Researcher: The target is the outer membrane protein PgaA from Escherichia coli.

Target sequence: MPTRSESERYAIADRALAQYAALEILWHDNPDRTAQYQRIQVDHLGALLTRDRYKDVISHYQRLKKTGQIIPPWGQYWVASAYLKDHQPKKAQSIMTELFYHKETIARIYPMKNLRISFTATWRVKIIRAR

Starting minibinder: MSRLMEYLLDENADPTNAVELLRAIGKERIRRIVAREFRKQGWPVSDSTISDDMLFDFLTFLASYERRHGVRVTSEEDVAEVAREFVRLVGEL

Predicted starting complex, target first:
Amino acid sequence: MPTRSESERYAIADRALAQYAALEILWHDNPDRTAQYQRIQVDHLGALLTRDRYKDVISHYQRLKKTGQIIPPWGQYWVASAYLKDHQPKKAQSIMTELFYHKETIARIYPMKNLRISFTATWRVKIIRAR
Amino acid sequence: MSRLMEYLLDENADPTNAVELLRAIGKERIRRIVAREFRKQGWPVSDSTISDDMLFDFLTFLASYERRHGVRVTSEEDVAEVAREFVRLVGEL
């Protein structure tokens, strides 16, 4: 039987996944939210991994790759972890090798600071502007 | 903390049905429903005034509304009823 903290972690992840599904529907065709849409696509990987849905992490990653979206280092670490947990170590190694070769380009395009600030700030701005 | 924020920050709300409603009804029709409730309560807004982000806040509110009132929203009429309360609480800000 899972511990209370594991159960709480799973519930939080499940709720986040539903919220991401709503935001994807709302933002996918909104040109003013392209960056936010791309960021929740990456956060989606983390929520799936937290829920131990490794094959779903991999499937979502493959869909993101097809769009040409640049996946930041933490997203690539999540995908590599999913491949390892899914018993595909060669694919995990390939991701980590590619990350090392392109780390400076990825960091320039998708800085860690801006990702954290953007998600939280969207929530607070929406509440204030509704007045 | 406002009463509206209590709904929006409800960590126990389950947004699954709100997502299903969004998928089944469509965001543009939900936007029209919400905008109409704003107009009924005296706000001079068009449908386009209701942003996609405001629709997300509305759906978040709807999930919390379902939990707090022990109900399940299933129809456009139900959505409008929730929107009426949402708009009322926005007015309290």

Modeller: Every structure and binding effect here is inferred by computation, not measured.

Researcher: What happens on changing the binder's leucine 9 to glutamine? The leucine has no steady target contact.

Modeller: Predicted affinity is higher, and this variant becomes the parent sequence. Gln9 grazes the target's Arg116, and the backbone hydrogen bond to target Arg15 shifts from binder Glu11 to Asp10. A polar side chain may suit this spot, though such light contact explains little.

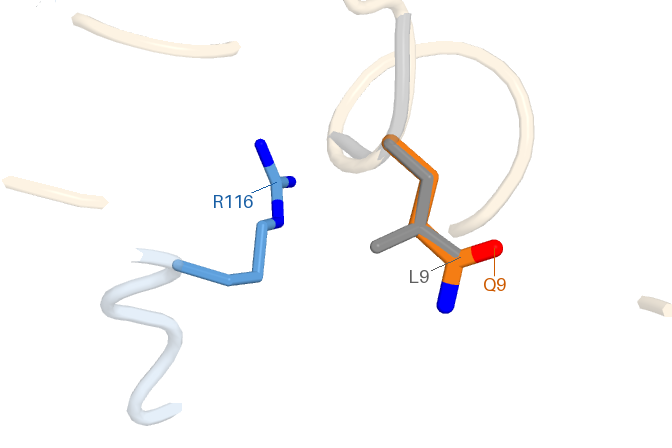
Leucine 9 to glutamine near target Arg116, with the old side chain gray, the new one orange and target residues blue. In every panel, a dashed line is a polar contact in that particular model; the description keeps to bonds found in a majority of the models.

Researcher: How about proline 44 to aspartate, serine 46 to alanine and aspartate 57 to glutamate together? Pro44 rests on target Ala130, and Ser46 has no lasting contact. Asp57 packs against target Phe119 and Trp123 and hydrogen-bonds to Thr120 and Trp123.

Modeller: Predicted affinity is about the same, so the parent sequence stays. Glu57 keeps the packing without the hydrogen bonds, and neither loop position engages the target. The lost contacts may be dispensable, or the mutations may offset each other.

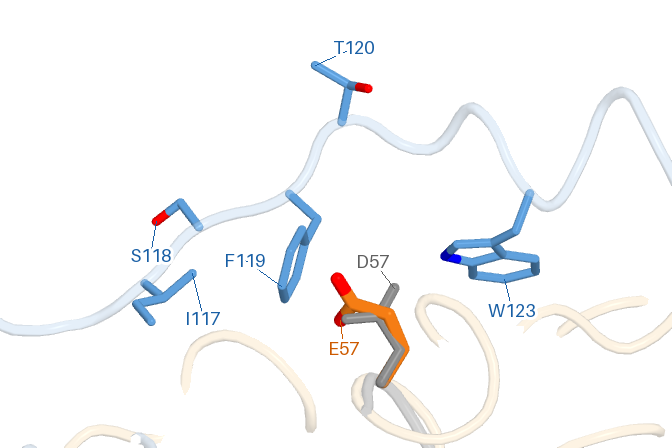
Aspartate 57 to glutamate beside target Phe119, Thr120 and Trp123.

Researcher: And glutamate 11 to histidine? This loop residue only brushes target Arg15.

Modeller: There is no real predicted change, and it is not kept. His11 bonds to Arg15 through its backbone, which probably needs no particular side chain.

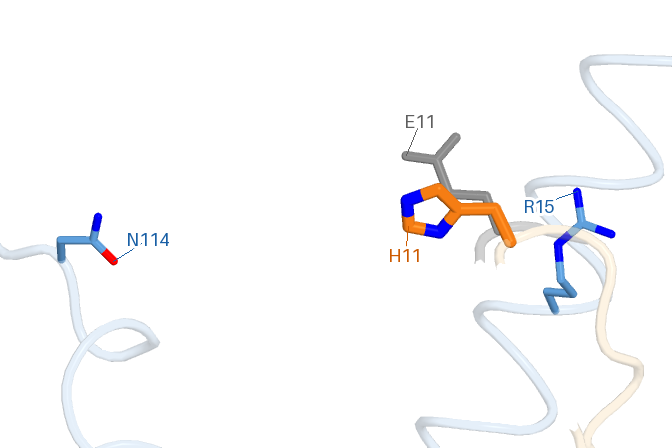
Glutamate 11 to histidine near target Arg15 and Asn114.

Researcher: Arg23, in the binder's second helix, lies against target Ile25. What about arginine 23 to glutamine?

Modeller: Predicted affinity holds level, leaving the parent sequence in place. Glutamine also packs on Ile25, suggesting that this contact uses the side chain's carbon stem more than its charge.

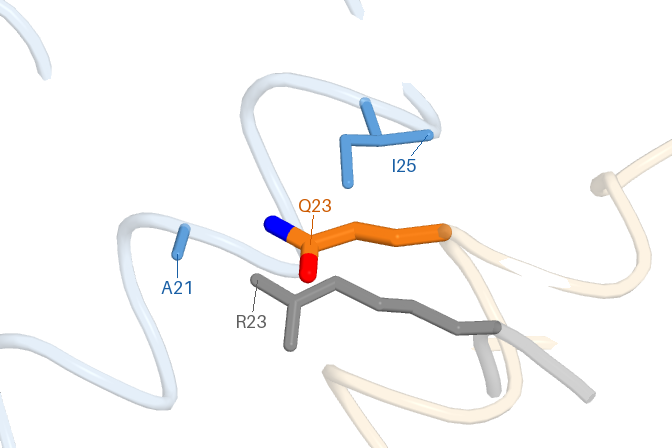
Arginine 23 to glutamine beside target Ala21 and Ile25.

Researcher: Take leucine 8 to glutamine, glutamine 9 to asparagine and aspartate 53 to lysine. Leu8 packs against target Thr120, and Gln9 grazes Arg116. Asp53 forms a salt bridge with target Arg33, hydrogen-bonds to Trp27 and touches Phe119.

Modeller: That brings a large predicted loss, and the variant is dropped. The binder has no reliable placement, so new contacts cannot be read. Lysine would put a positive charge beside the target's Arg33, a plausible cause, but the other mutations could contribute.

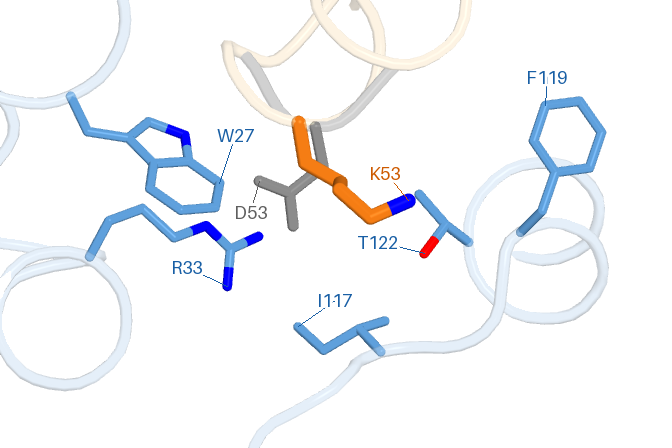
Aspartate 53 to lysine among target Trp27, Arg33 and Phe119.

Researcher: What of leucine 8 to tyrosine, threonine 16 to valine and aspartate 53 to isoleucine? Leu8 and Asp53 have those same partners, and Thr16 lightly touches target Ala18.

Modeller: Predicted affinity is far lower, with no dependable binding arrangement, so this is discarded too. Isoleucine can form neither the salt bridge nor the hydrogen bond. However, both variants also replace Leu8, so Asp53 cannot be singled out.

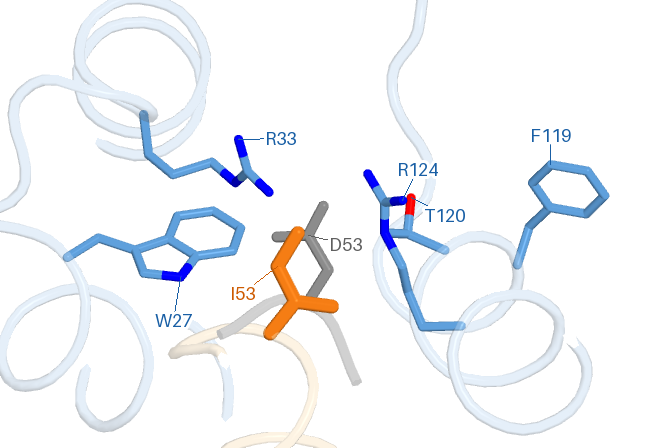
Aspartate 53 to isoleucine near target Trp27, Arg33 and Phe119.

Researcher: Consider glutamine 9 to glutamate, aspartate 52 to glutamine and phenylalanine 56 to tyrosine. Gln9 skims target Arg116. Asp52 touches target Leu26 and hydrogen-bonds to Asn30, close to the like-charged Asp29. Phe56 nestles among target Gln19, Ala22, Leu23, Leu26 and Phe119.

Modeller: The predicted loss is large, and the parent sequence stands. The complex is too uncertain to show contacts. Any relief of repulsion at position 52 is apparently outweighed, though this combination cannot say by what.

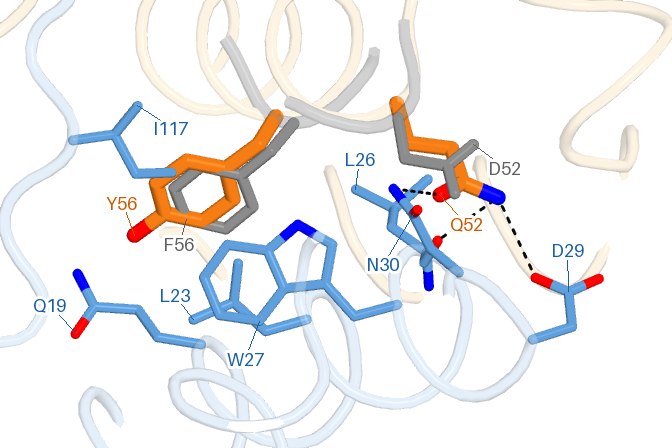
Phenylalanine 56 to tyrosine and aspartate 52 to glutamine near target Leu23, Leu26, Asp29 and Asn30.

Researcher: Then what does phenylalanine 56 to tyrosine do alone, in that same pocket?

Modeller: Predicted affinity falls steeply, again without a trustworthy placement, and it is rejected. This mutation alone could account for the previous result. The largely nonpolar pocket probably lacks room or a bonding partner for the added hydroxyl.

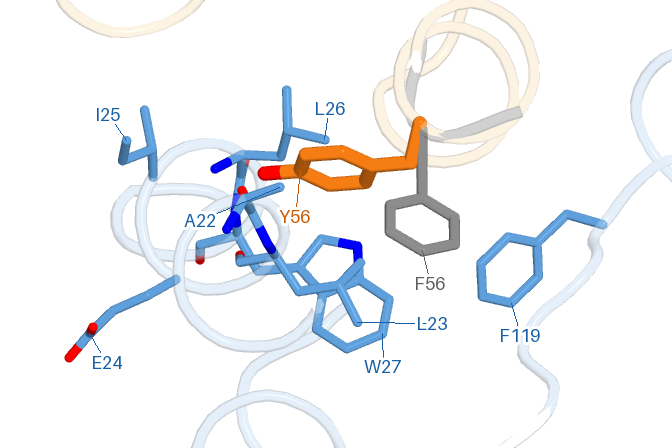
Phenylalanine 56 to tyrosine, overlaid on the earlier design's pose, by target Ala22, Leu23, Leu26 and Phe119.

Researcher: Suppose we combine proline 44 to alanine, aspartate 53 to glutamate and phenylalanine 56 to glycine. The old residues meet the target at Ala130, around Arg33 and in that pocket, respectively.

Modeller: A large predicted loss rules it out, and no clear docking emerges. Glycine would empty the pocket and could loosen the binder's fourth helix. That seems the likeliest cause, although the other mutations are not tested separately.

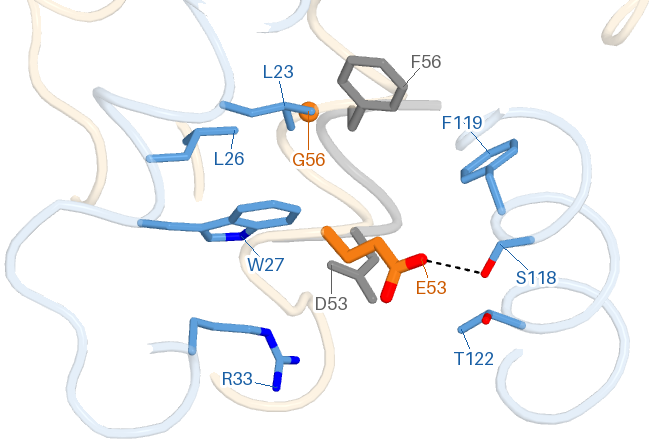
Phenylalanine 56 to glycine and aspartate 53 to glutamate near target Leu23, Leu26, Arg33 and Phe119.

Researcher: What about lysine 40 to arginine, in the third helix? The lysine makes no stable target contact.

Modeller: Predicted affinity is essentially unchanged, and the lysine stays. Arginine keeps the charge and likewise finds no partner, which presumably explains it.

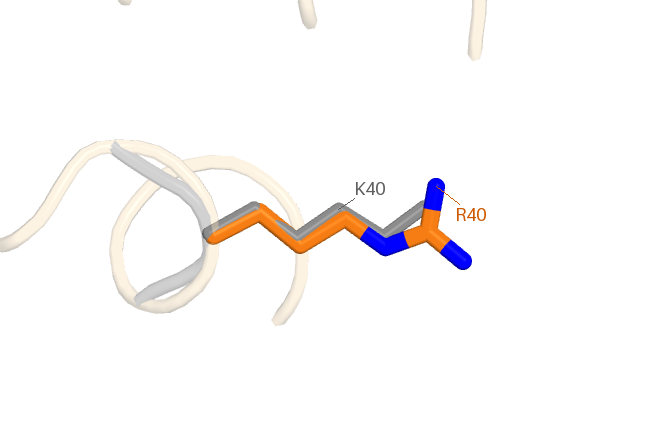
Lysine 40 to arginine, with no target residue close enough to draw.

Researcher: And aspartate 57 to glutamate by itself, where the aspartate meets target Phe119, Thr120 and Trp123?

Modeller: It gives neither a predicted gain nor a loss, so Asp57 remains. This time glutamate keeps the packing and hydrogen-bonds to Trp123 and the backbone of Phe119 and Thr120. The site seems to accommodate either acidic side chain.

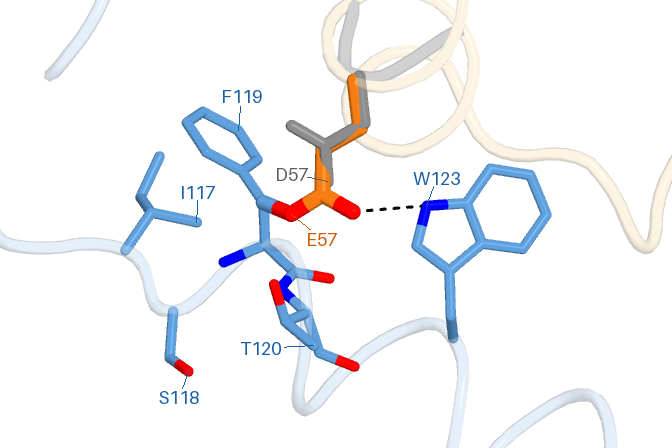
Aspartate 57 to glutamate alongside target Phe119, Thr120 and Trp123.

Researcher: How does phenylalanine 56 to leucine fare, in the pocket lined by target Ala22, Leu23, Leu26 and Phe119?

Modeller: Predicted affinity is much lower, the binder's position becomes uncertain, and Phe56 is retained. Being hydrophobic is apparently not enough. Together with tyrosine and glycine, this suggests a pocket closely matched to a plain aromatic ring.

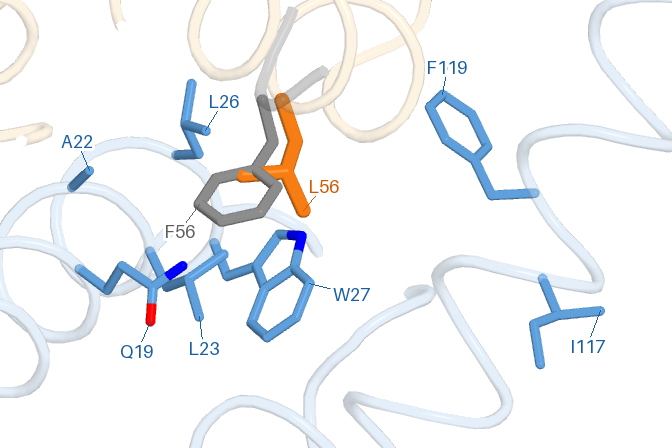
Phenylalanine 56 to leucine among target Ala22, Leu23, Leu26 and Phe119.

Researcher: Nearby, the binder's Met54 packs against target Trp123 and Ile127. What comes of methionine 54 to valine?

Modeller: A predicted loss, so it is set aside. Valine leaves Trp123 and scarcely reaches Ile127, and the binder's Asp10 and Ala13 lose their backbone bonds to target Arg15. The short, branched side chain probably cannot span the gap that methionine fills.

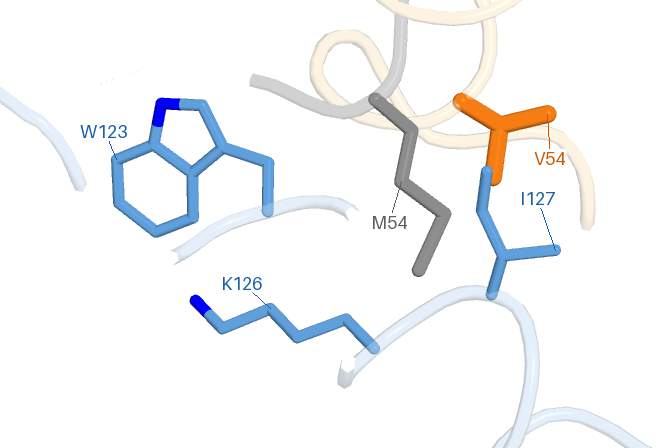
Methionine 54 to valine near target Trp123, Lys126 and Ile127.

Researcher: And leucine 59 to isoleucine, in the same helix? The leucine just grazes target Leu26.

Modeller: Predicted affinity is higher, making this the new parent sequence. Ile59 itself only brushes target Ala22. Elsewhere, binder Glu11 gains a salt bridge with target Arg116, Val19 meets target Ala21 and Phe38 meets target Trp123, while Pro15 leaves target Arg15. The benefit may be indirect, through a shift in how the helices sit.

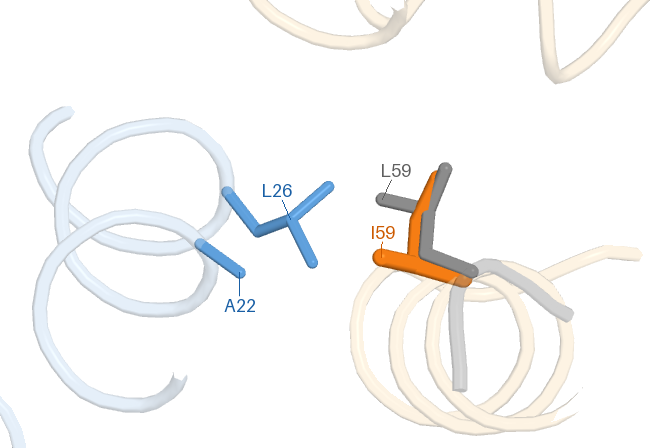
Leucine 59 to isoleucine beside target Ala22 and Leu26.

Researcher: What about tryptophan 43 to tyrosine, proline 44 to asparagine and leucine 93 to glutamate? Trp43 rests on target Ile127, Ile128 and Arg131. Pro44 now only skims target Ala130, and Leu93 lightly touches target Trp123 and Arg124.

Modeller: The trio yields a predicted gain and joins the parent sequence. Tyr43 keeps Ile127 and Arg131, Asn44 makes a backbone-to-backbone hydrogen bond with Ala130, and Glu93 forms a salt bridge with Arg124. Binder Asp53 adds a hydrogen bond to target Thr122, while Met5 and Phe38 lose packing on target Thr120 and Trp123. The new polar pairings may help, but no single mutation can take the credit.

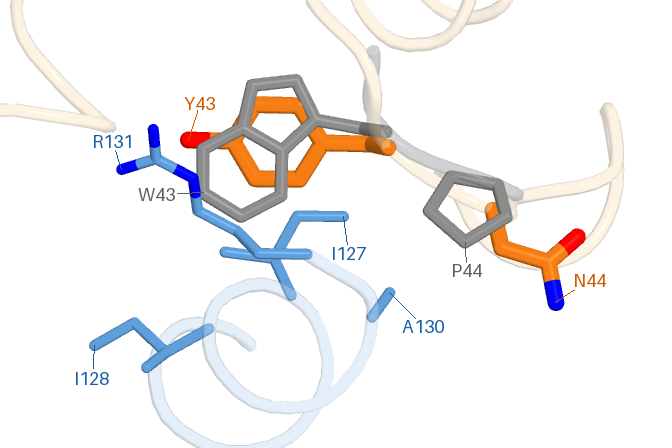
Tryptophan 43 to tyrosine and proline 44 to asparagine by target Ile127, Ala130 and Arg131.

Researcher: Binder Lys27 packs against target Leu26, hydrogen-bonds to its backbone and forms a salt bridge with Asp29. What does lysine 27 to methionine do?

Modeller: It causes a large predicted loss and is not adopted. Methionine keeps the packing but neither polar interaction, and binder Asp52 moves away from target Leu26 and Asp29. The lysine's charged tip probably anchors this edge, and may offset the repulsion between the aspartates.

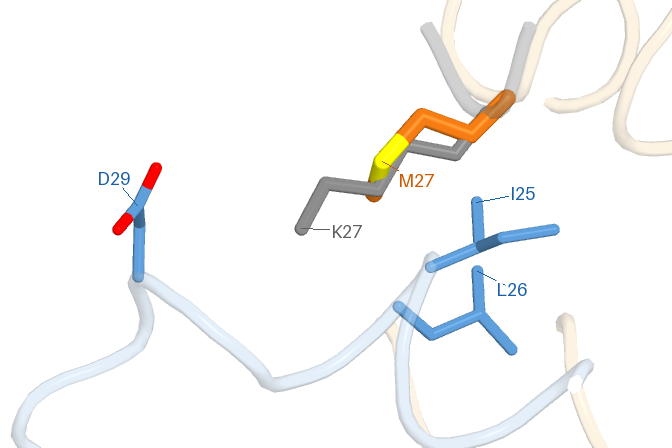
Lysine 27 to methionine near target Ile25, Leu26 and Asp29.

Researcher: And tyrosine 43 to phenylalanine, where the ring lies on target Ile127 and Arg131?

Modeller: Predicted affinity stays about level, so tyrosine remains. Phenylalanine makes the same contacts, suggesting that the hydroxyl adds little here.

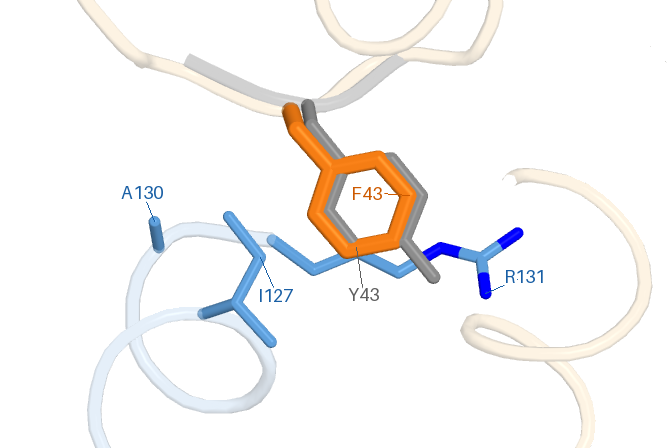
Tyrosine 43 to phenylalanine beside target Ile127, Ala130 and Arg131.

Researcher: Which design comes out best overall?

Modeller: The one carrying Gln9, Tyr43, Asn44, Ile59 and Glu93. Its predicted affinity is far higher than the starting design's, and its modelled interface is confident.

Final sequence: MSRLMEYLQDENADPTNAVELLRAIGKERIRRIVAREFRKQGYNVSDSTISDDMLFDFITFLASYERRHGVRVTSEEDVAEVAREFVRLVGEE

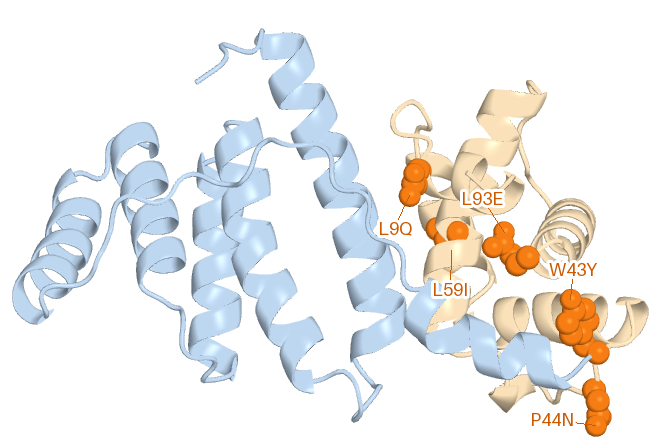
The final complex, with the target pale blue, the binder pale orange and side chains that differ from the start as orange spheres.

Researcher: So what does this target want from a binder?

Modeller: The predictions favor a hydrophobic center with charged partners around it. On the binder, that means phenylalanine at 56 in the pocket by target Leu23, Leu26 and Phe119, a long nonpolar side chain at 54 reaching target Trp123 and Ile127, and lysine at 27 facing target Asp29. Asp53, paired with target Arg33, and Leu8 look worth keeping, though neither is changed alone.

They also favor glutamine at 9, isoleucine at 59, and Tyr43, Asn44 and Glu93 as a set. Position 57 accepts either acid, 43 takes tyrosine or phenylalanine, and 11, 23 and 40 tolerate the swaps tried. The predictions argue against adding a hydroxyl or removing the ring at 56, shortening 54, and neutralizing 27.